The target is a putative pterin-4-alpha-carbinolamine dehydratase from Pontibacillus.

Target sequence: MSTLSQTEIKQKHEDIPQWEVKDEVEIERVYTFAQYKDGLEFVQQIGTIADEKDHHPSIRLEYKEVIVALTSHDVGGLTNRDFDLAQRFDEVYENRK

Starting antibody Fv, with heavy (HC) and light (LC) chains each numbered sequentially: VH: QVQLQESGPGLVKPSETLSLTCTVSGFSITKYPWHWVRQAPGKGLEWLGVILPSGRTYYNTPFTSRLTISVDTSKNQFSLKLSSVTAADTAVYYCARRLSFYLDHWGQGTLVTVSS VL: EIVLTQSPDFQSVTPKEKVTITCRASQSIDEDLHWYQQKPDQSPKLLIKHTSELASGIPSRFSGSGSGTDFTLTINSLEAEDAATYYCQQYHGHMITFGQGTKLEIK

Predicted starting complex, target first:
Amino acid sequence: MSTLSQTEIKQKHEDIPQWEVKDEVEIERVYTFAQYKDGLEFVQQIGTIADEKDHHPSIRLEYKEVIVALTSHDVGGLTNRDFDLAQRFDEVYENRK
Amino acid sequence: QVQLQESGPGLVKPSETLSLTCTVSGFSITKYPWHWVRQAPGKGLEWLGVILPSGRTYYNTPFTSRLTISVDTSKNQFSLKLSSVTAADTAVYYCARRLSFYLDHWGQGTLVTVSS
Amino acid sequence: EIVLTQSPDFQSVTPKEKVTITCRASQSIDEDLHWYQQKPDQSPKLLIKHTSELASGIPSRFSGSGSGTDFTLTINSLEAEDAATYYCQQYHGHMITFGQGTKLEIK
């Protein structure tokens, strides 16, 4: 598995427009919630998916936000796994509403 | 609650352009990919294409020369135009939202008949 | 292009029986296979996502399994309301394909 090109990153980013691409090596999204408990539940759900896929984000739980960041540490950049997992996390966020 | 509703003429003459609109309520059309799928009478589902939030489109190979999908953000609508239709294009046309890798919300479908 | 082939095309079934429908992909799609149920004169409805996850409101008698190229939808103890056409679906490179469909009818 190798890192995605700039062109590939731009194309994959089209599926997750609310995520920010940082330095072509990381993607990040801030998820917002009305209550702290909702963010905590979200963290548990995306953590379960991360374990199933054996690919883990950085997760920061704040009072009404959850900041999630993804990169493929084993190759030092972004791969399809990062973008696919981001879509799964967006799915979780959307379905909780 | 998300609702999708197809609208447009139910009868189109051969060689003309089939034009349909999907009106979306409950979500901003700019945040999700939107798909068109059709089903000829008694047949299976056939994917036509998608428009992404970026405005980029992808079309199923047989339709690349005839199909246009577009969005009108001010009306929260997206549209399908299929040119040079024949009787083979008679089908129920569905609009749908994609969430991650599957279509989670579908319109009720509208039958379009191509006949002289 | 990834082709999905379902089996059987049609099956006449008895209530309470276990029903198995297969979907075979022309190349490996990992676990990214989804199932839809379509009753007569209705829109398709999402049944199973990501191979084995039941969509909201779907009864537990439905289950999915598989990986790679071979996938299975199981209805454990069929009910009369399950008479419908079932489609598998995959996503790859912004493109979607459906299987040809499997129609279940009640005997």
């Amino acid at each position: 598995m190798s890192t995605l090109s700039q062109t590939e990153i731009k194309q994959k980013h089209e599926d997750i427009p609310q995520w920010e691409v940082k330095d072509e090596v990381e993607i990040e999204r801030v998820y917002t919630f009305a209550q702290y408990k909702d963010g905590l539940e979200f963290v548990q759900q995306i953590g379960t998916i991360a374990d199933e896929k054996d690919h883990h984000p950085s997760i920061r739980l704040e009072y009404k936000e959850v900041i999630v960041a993804l990169t493929s540490h084993d190759v030092g950049g972004l791969t399809n796994r990062d973008f696919d997992l981001a879509q799964r996390f967006d799915e979780v966020y959307e379905n909780r509403k | 609650q998300v609702q999708l509703q197809e609208s447009g003429p139910g009868l189109v003459k051969p060689s003309e352009t089939l034009s349909l609109t999907c009106t979306v309520s409950g979500f901003s059309i700019t945040k999700y990919p939107w798909h068109w799928v059709r089903q000829a009478p008694g047949k299976g589902l056939e994917w036509l294409g998608v428009i992404l939030p970026s405005g980029r489109t992808y079309y199923n190979t047989p339709f690349t020369s005839r199909l246009t999908i577009s969005v009108d953000t001010s009306k929260n609508q997206f549209s399908l135009k299929l040119s040079s239709v024949t009787a083979a294009d008679t089908a129920v046309y569905y609009c749908a939202r994609r969430l991650s890798f599957y279509l989670d919300h579908w319109g009720q479908g509208t039958l379009v008949t191509v006949s002289s | 292009e990834i082709v999905l082939t379902q089996s059987p095309d049609f099956q006449s079934v008895t209530p309470k029986e276990k029903v198995t429908i297969t979907c075979r992909a022309s190349q490996s799609i990992d676990e990214d296979l989804h199932w839809y149920q379509q009753k007569p004169d209705q829109s398709p409805k999402l049944l199973i996502k990501h191979t084995s996850e039941l969509a909201s409101g779907i009864p537990s008698r439905f289950s999915g399994s598989g990986s790679g190229t071979d996938f299975t939808l199981t209805i454990n103890s069929l009910e009369a309301e399950d008479a419908a056409t079932y489609y598998c679906q995959q996503y790859h490179g912004h493109m979607i394909t459906f299987g040809q469909g499997t129609k279940l009818e009640i005997k």

All structures and binding outcomes here are computed predictions, with no affinity measurements behind them.

Candidate 1 makes LC G93D in CDR-L3, and the modelled interface is essentially unchanged. The glycine has no stable contact with the target, while the aspartate forms a salt bridge with target Lys12. The new pair may only repay the cost of taking its charges out of water. The starting design remains the running best.

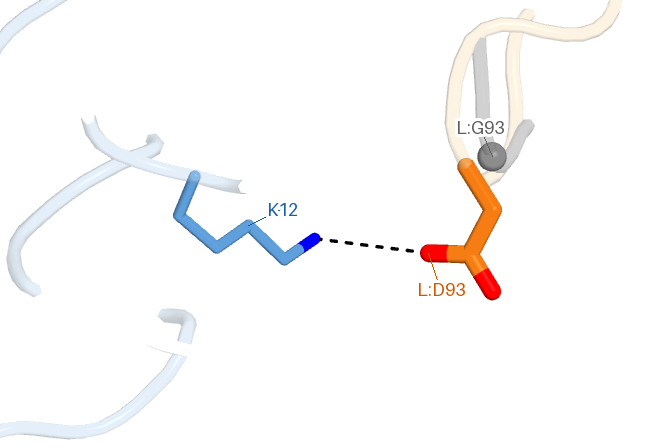
LC G93D beside target Lys12, with the old side chain in gray, the new one in orange and the target in blue. These views use one predicted model apiece and draw its polar contacts as dashes; the text counts only contacts that most of the models share.

Candidate 2 combines HC R98N with LC H94S. The modelled interface deteriorates sharply. Both original residues engage target Asp15, HC Arg98 through a salt bridge and LC His94 through a hydrogen bond. The variant cannot be placed reliably on the target, perhaps because two shorter, neutral side chains leave that carboxylate without a partner.

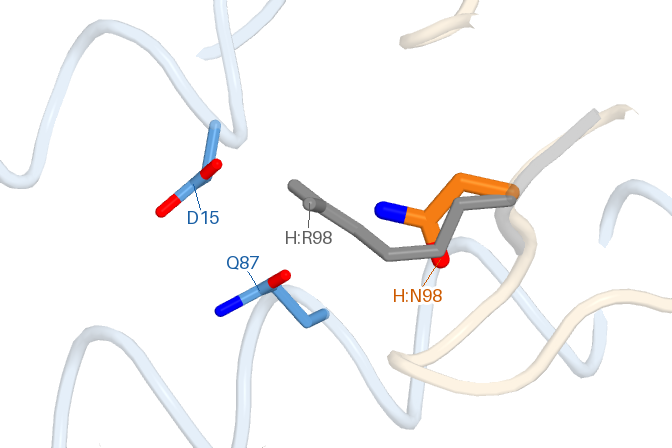
HC R98N laid onto the earlier pose, with target Asp15 and Gln87.

Candidate 3 carries HC K31E, HC Y32D and LC H94G, and the modelled interface deteriorates severely. HC Lys31 has no steady contact to lose, but HC Tyr32 lies against target Glu94 and hydrogen-bonds to it, and LC His94 bonds to target Asp15. No dependable pose emerges. Adding two carboxylates to CDR-H1 plausibly repels this acidic surface.

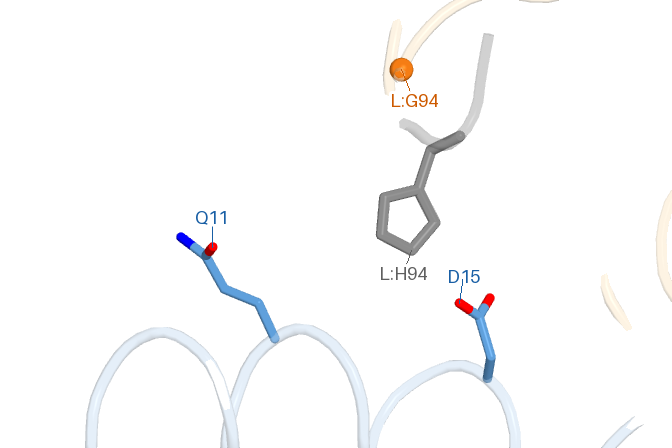
LC H94G overlaid on the earlier pose, near target Gln11 and Asp15.

With HC L52Y and HC F101Y in candidate 4, the modelled interface improves. In CDR-H2, Tyr52 keeps the leucine's packing against target Glu14 and also reaches target Asp15, touching it and forming a hydrogen bond. In CDR-H3, Phe101 rests on target Asp84, Gln87 and Arg88, whereas Tyr101 hydrogen-bonds to the first two and still packs against target Gln87. Elsewhere, HC Lys31 meets target Gln18, while hydrogen bonds from LC His50 to target Arg88 and LC His94 to target Asp15 lapse. Hydroxyl-bearing rings seem to suit these polar helices, though neither mutation is isolated. Both enter the running best.

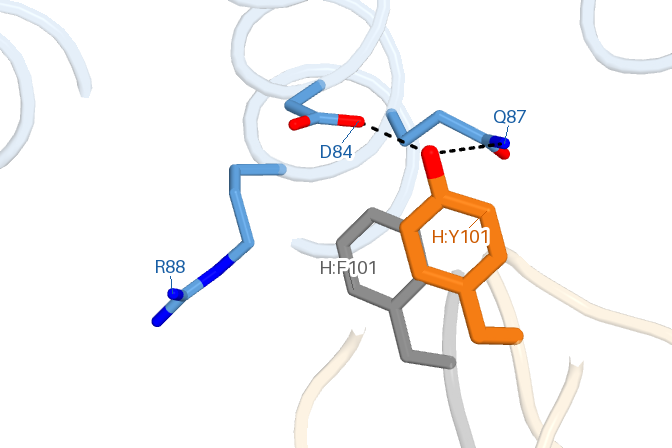
HC F101Y with target Asp84, Gln87 and Arg88.

Candidate 5 introduces HC L99K in CDR-H3. The modelled interface deteriorates greatly. Leucine lies against target Glu91 and Glu94, but lysine hydrogen-bonds to target Asn95 instead of pairing with either acid. The pose shifts, and HC Lys31, Tyr32 and Pro53 lose their packing. The site seems to need a nonpolar side chain against the glutamates' methylene groups, so a nearby acid is not enough reason to add a positive charge.

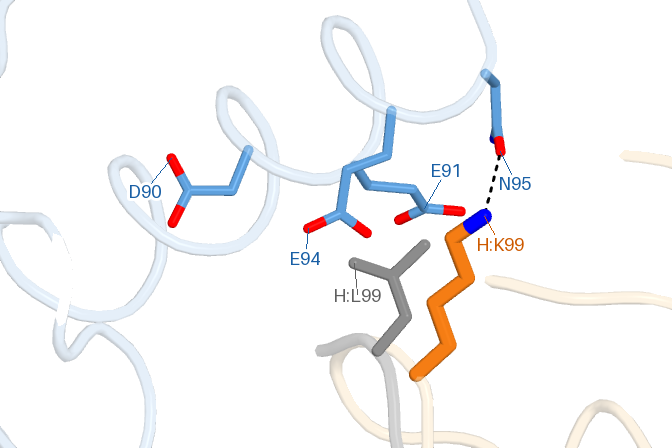
HC L99K among target Asp90, Glu91, Glu94 and Asn95.

Candidate 6 pairs the reversion HC Y52L with HC R56L, and the modelled interface holds level. Both leucines pack against target Glu14, as their predecessors do. HC position 52 lets go of target Asp15, while LC His94 gains hydrogen bonds to target Glu14 and Asp15, which may compensate. The running best keeps HC Tyr52 and Arg56.

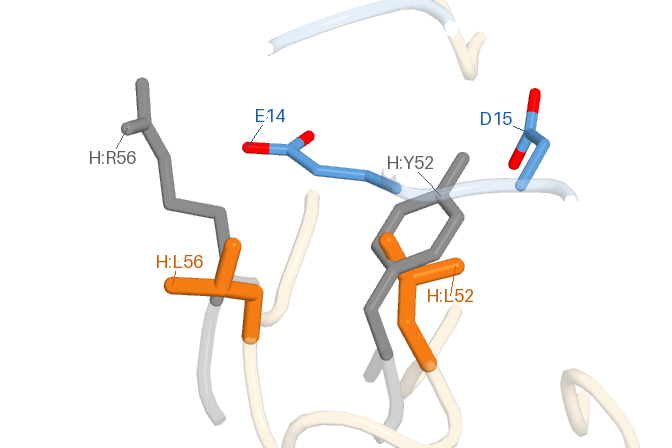
HC Y52L and HC R56L beside target Glu14 and Asp15.

Candidate 7 brings together HC R97H, HC S100L and LC H50Q, with a large deterioration of the modelled interface. In the running best, HC Arg97 forms a salt bridge with target Glu94, and HC Ser100 and LC His50 hydrogen-bond to target Glu91. The variant's placement is uncertain. A mostly neutral histidine and a leucine with no hydroxyl probably serve these acids poorly.

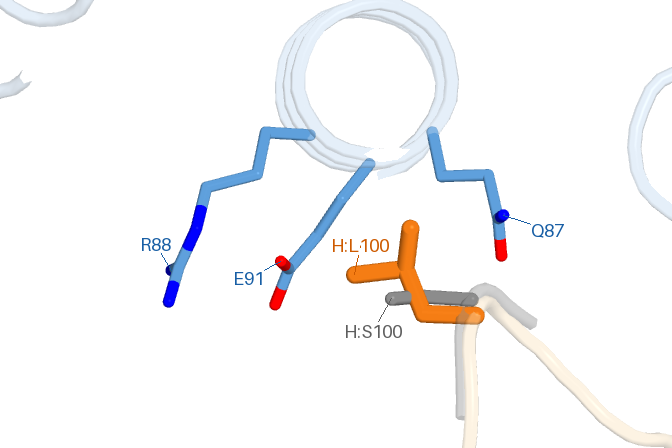
HC S100L with target Gln87, Arg88 and Glu91.

Candidate 8 tests HC L99Y with the framework mutation LC K49R. The modelled interface deteriorates steeply. Both original residues meet target Glu91, the leucine by packing and the lysine by a salt bridge, and the variant finds no convincing pose. Since arginine preserves the charge, added bulk or altered geometry at either position is a likelier cause.

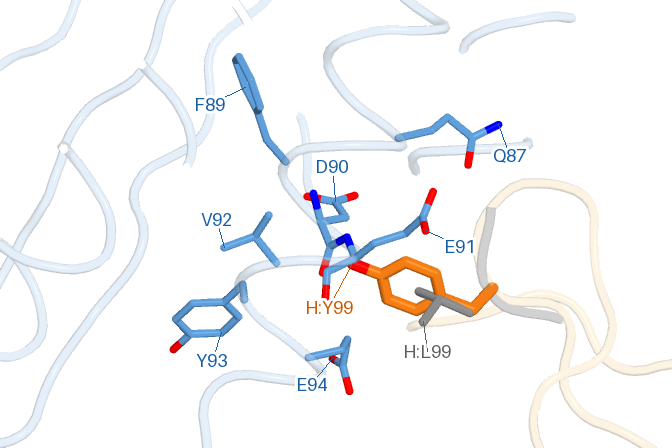
HC L99Y laid onto the earlier pose, along the target helix bearing Gln87, Asp90, Glu91 and Glu94.

Candidate 9 makes the single CDR-H3 mutation HC R98Y, and the modelled interface improves. Arginine offers a salt bridge to target Asp15; tyrosine packs against and hydrogen-bonds to both target Asp15 and Gln87. Further packing appears from HC Pro33 to target Asp15, HC Leu99 to target Asp90 and HC Ser100 to target Gln87, although LC His50 loses its packing against target Glu91. A ring spanning two helices appears to be worth more here than the charge pair. HC Tyr98 joins the running best.

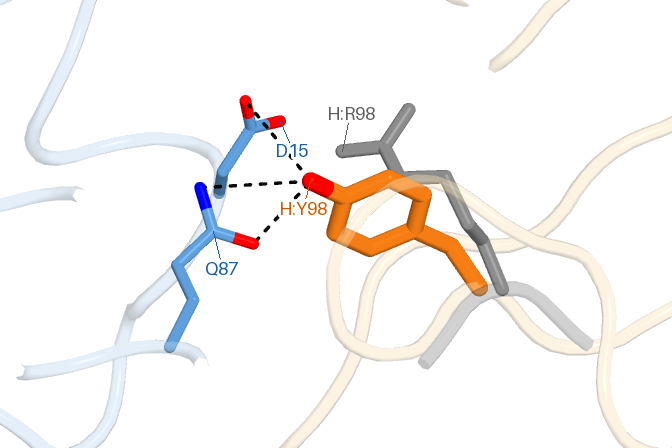
HC R98Y with target Asp15 and Gln87.

In candidate 10, HC P53F and HC Y58H leave the modelled interface about where it was. HC Pro53 rests on target Pro17 and HC Tyr58 hydrogen-bonds to target Glu14, while neither replacement holds a steady contact. These CDR-H2 contacts therefore look dispensable, but nothing is gained and neither mutation is kept.

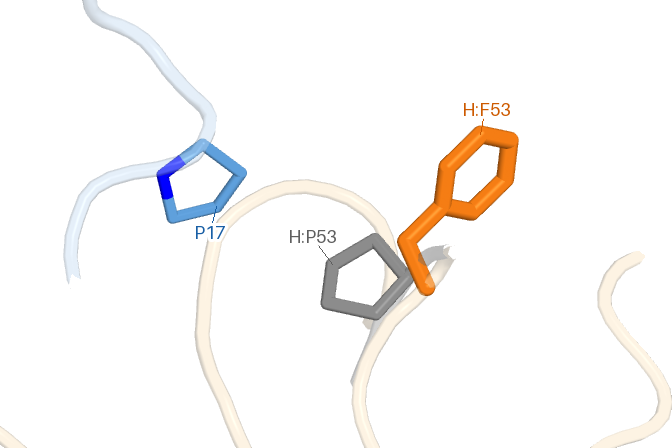
HC P53F near target Pro17.

Candidate 11 alters CDR-H3 with HC R97Y, HC L99G and HC Y101Q. The modelled interface deteriorates drastically, leaving no trustworthy pose. The replaced residues supply the salt bridge to target Glu94, packing along target Asp90, Glu91 and Glu94, and hydrogen bonds to target Asp84 and Gln87. Glycine may also loosen the loop, but the effects cannot be separated.

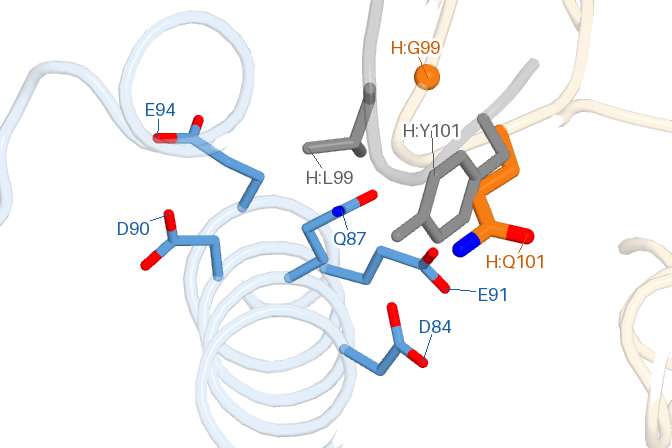
HC Y101Q and HC L99G with target Asp84, Gln87, Asp90, Glu91 and Glu94.

Under HC Y52S and LC H94F in candidate 12, the modelled interface deteriorates heavily. The serine still touches target Glu14 but loses the tyrosine's hold on target Asp15. LC His94, which by now touches target Gln11 and hydrogen-bonds to its backbone, gives way to a phenylalanine that lies against target Glu8 and Gln11 and bonds to the latter through its own backbone. Hydrogen bonds from HC Lys31 to target Gln18 and HC Tyr58 to target Glu14 vanish. The added packing apparently cannot cover these losses.

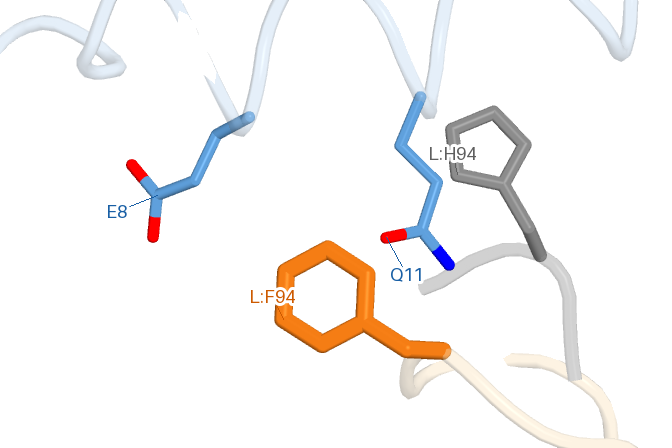
LC H94F with target Glu8 and Gln11, the old binder laid onto the new pose.

Candidate 13 consists of HC Y52K and HC R97P, and the modelled interface deteriorates by a wide margin. The mutations remove the ring on target Glu14 and Asp15 and the arginine paired with target Glu94. The new pose is too uncertain to read. Proline cannot replace that salt bridge and may distort the base of CDR-H3, though the lysine could also contribute.

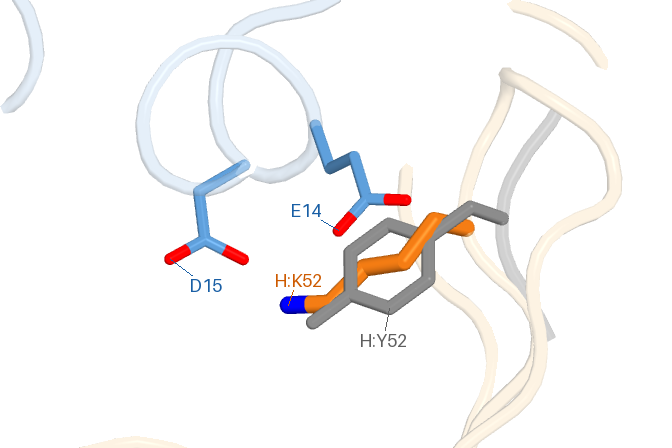
HC Y52K overlaid on the earlier pose, with target Glu14 and Asp15.

Candidate 14 makes LC H92Y alone, and the modelled interface deteriorates. Neither residue at this CDR-L3 position has a lasting contact with the target. HC Tyr32 even gains a hydrogen bond to target Arg29 and packing against target Asp90, so the contacts do not explain the result.

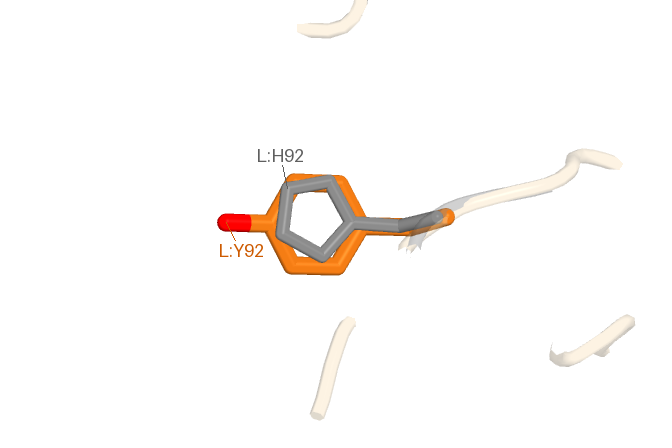
LC H92Y, with no target residue close enough to draw.

Candidate 15 combines HC R97H, HC Y98K and LC K49Y. A severe deterioration of the modelled interface follows. HC His97 loses touch with target Glu94, and LC Tyr49 keeps the packing against target Glu91 without the salt bridge. HC Lys98 pairs with target Asp15 but gives up the tyrosine's contacts with target Gln87. That new charge pair seems a poor exchange for a weaker grip along the other helix.

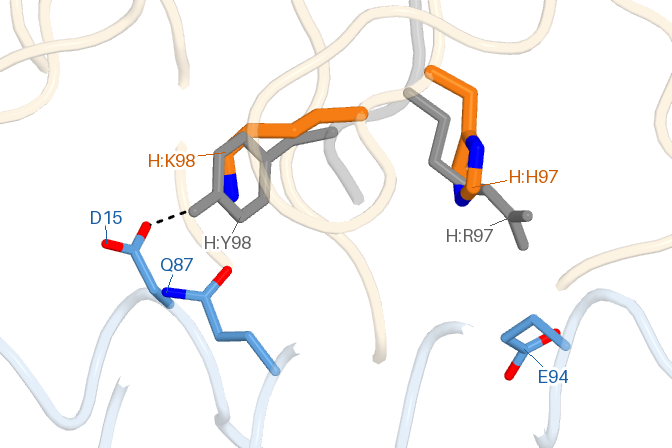
HC Y98K and HC R97H with target Asp15, Gln87 and Glu94.

Candidate 16 carries HC P33H, LC H50N and LC E53Y, and the modelled interface deteriorates sharply. In the running best, HC Pro33 sits against target Asp15, LC His50 touches target Arg88 and hydrogen-bonds to target Glu91, and LC Glu53 forms a salt bridge with target Arg88. The variant has no reliable placement. Crowding in CDR-H1 and the loss of CDR-L2's charge pairing are both possible causes.

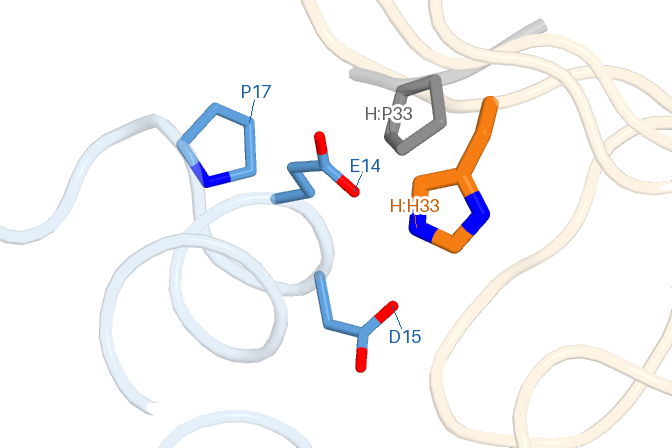
HC P33H laid onto the earlier pose, with target Glu14, Asp15 and Pro17.

Candidate 17 carries HC R56N, HC Y58Q and LC H92Y. The modelled interface improves. At target Glu14, a hydrogen bond from HC Asn56 replaces the arginine's salt bridge and packing, HC Gln58 drops the tyrosine's hydrogen bond, and HC Ser54 gains one. HC Tyr52 releases target Asp15, and LC Tyr92 again has no steady contact. Short polar side chains may hold target Glu14 at less cost in flexibility than arginine does. Because LC H92Y alone is unfavorable, the gain probably depends on the HC mutations, singly or in combination. All three pass into the running best.

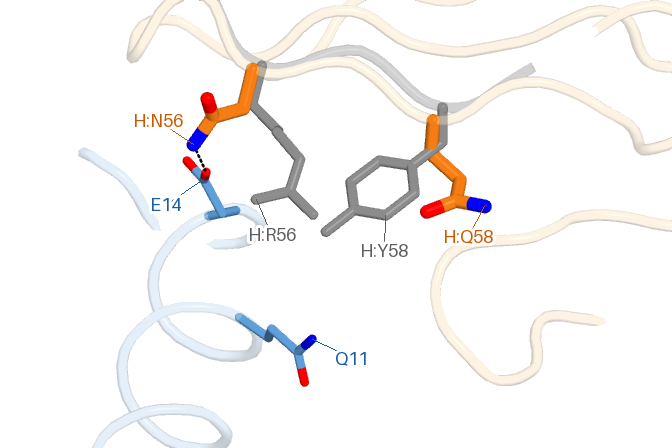
HC R56N and HC Y58Q with target Gln11 and Glu14.

Candidate 18 applies HC S54R and HC Y101T, and the modelled interface deteriorates. HC Arg54 trades the serine's hydrogen bond to target Glu14 for a salt bridge, and adds packing and a hydrogen bond with target His13. HC Thr101 only grazes target Gln87, losing the tyrosine's hydrogen bonds to target Asp84 and Gln87, and HC Tyr98 loses its packing on the same glutamine. The losses in CDR-H3 plausibly outweigh the arginine's new contacts. Neither mutation is kept.

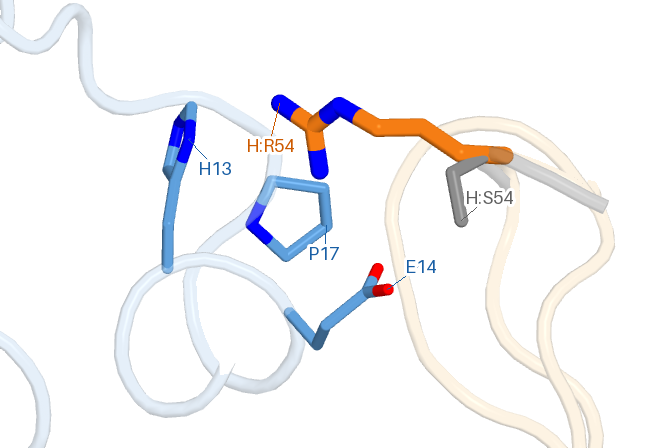
HC S54R with target His13, Glu14 and Pro17.

The overall best is candidate 17, whose modelled interface is confidently predicted and greatly improved over the start. It carries HC L52Y, R56N, Y58Q, R98Y and F101Y, together with LC H92Y.

Final sequences: VH: QVQLQESGPGLVKPSETLSLTCTVSGFSITKYPWHWVRQAPGKGLEWLGVIYPSGNTQYNTPFTSRLTISVDTSKNQFSLKLSSVTAADTAVYYCARYLSYYLDHWGQGTLVTVSS VL: EIVLTQSPDFQSVTPKEKVTITCRASQSIDEDLHWYQQKPDQSPKLLIKHTSELASGIPSRFSGSGSGTDFTLTINSLEAEDAATYYCQQYYGHMITFGQGTKLEIK

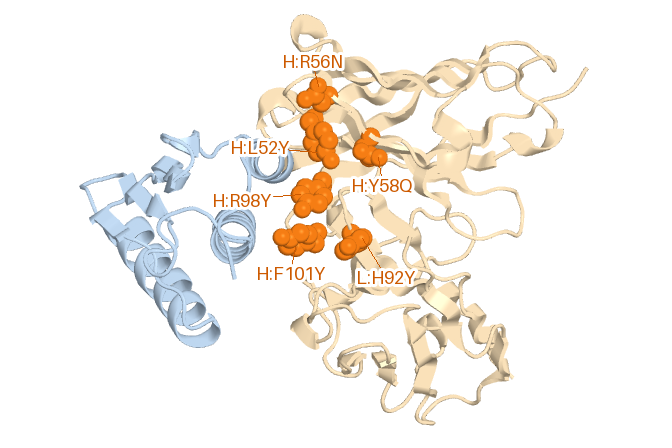
The whole final complex, with the target in pale blue, the binder in pale orange and the side chains that differ from the start as orange spheres.

The predictions favor a binder that covers this largely acidic surface with tyrosines and a few well-placed charges. CDR-H3 carries much of the interface along the target helix from Asp84 to Glu94. The favored residues are arginine at HC 97 to pair with target Glu94, tyrosine at HC 98 to span target Asp15 and Gln87, nonpolar leucine at HC 99, and tyrosine at HC 101 to bond with target Asp84 and Gln87. Only HC R98Y is shown to improve the model on its own. Target Glu91 is met by hydrogen bonds from HC Ser100, HC Tyr102 and LC His50 and by the charge of LC Lys49, while HC Tyr32 supports target Glu94 and LC Glu53 pairs with target Arg88.

Around target Glu14 the predictions are more permissive, accepting tyrosine or leucine at HC 52 and short polar residues at HC 54 and 56. They disfavor lysine at HC 99, along with combinations that replace HC Arg97, shrink HC Tyr101, disturb the partners of target Glu91 or add acids to CDR-H1. An extra salt bridge does not by itself promise stronger predicted binding; at the center of this site, the models prefer side chains that pack and hydrogen-bond at once.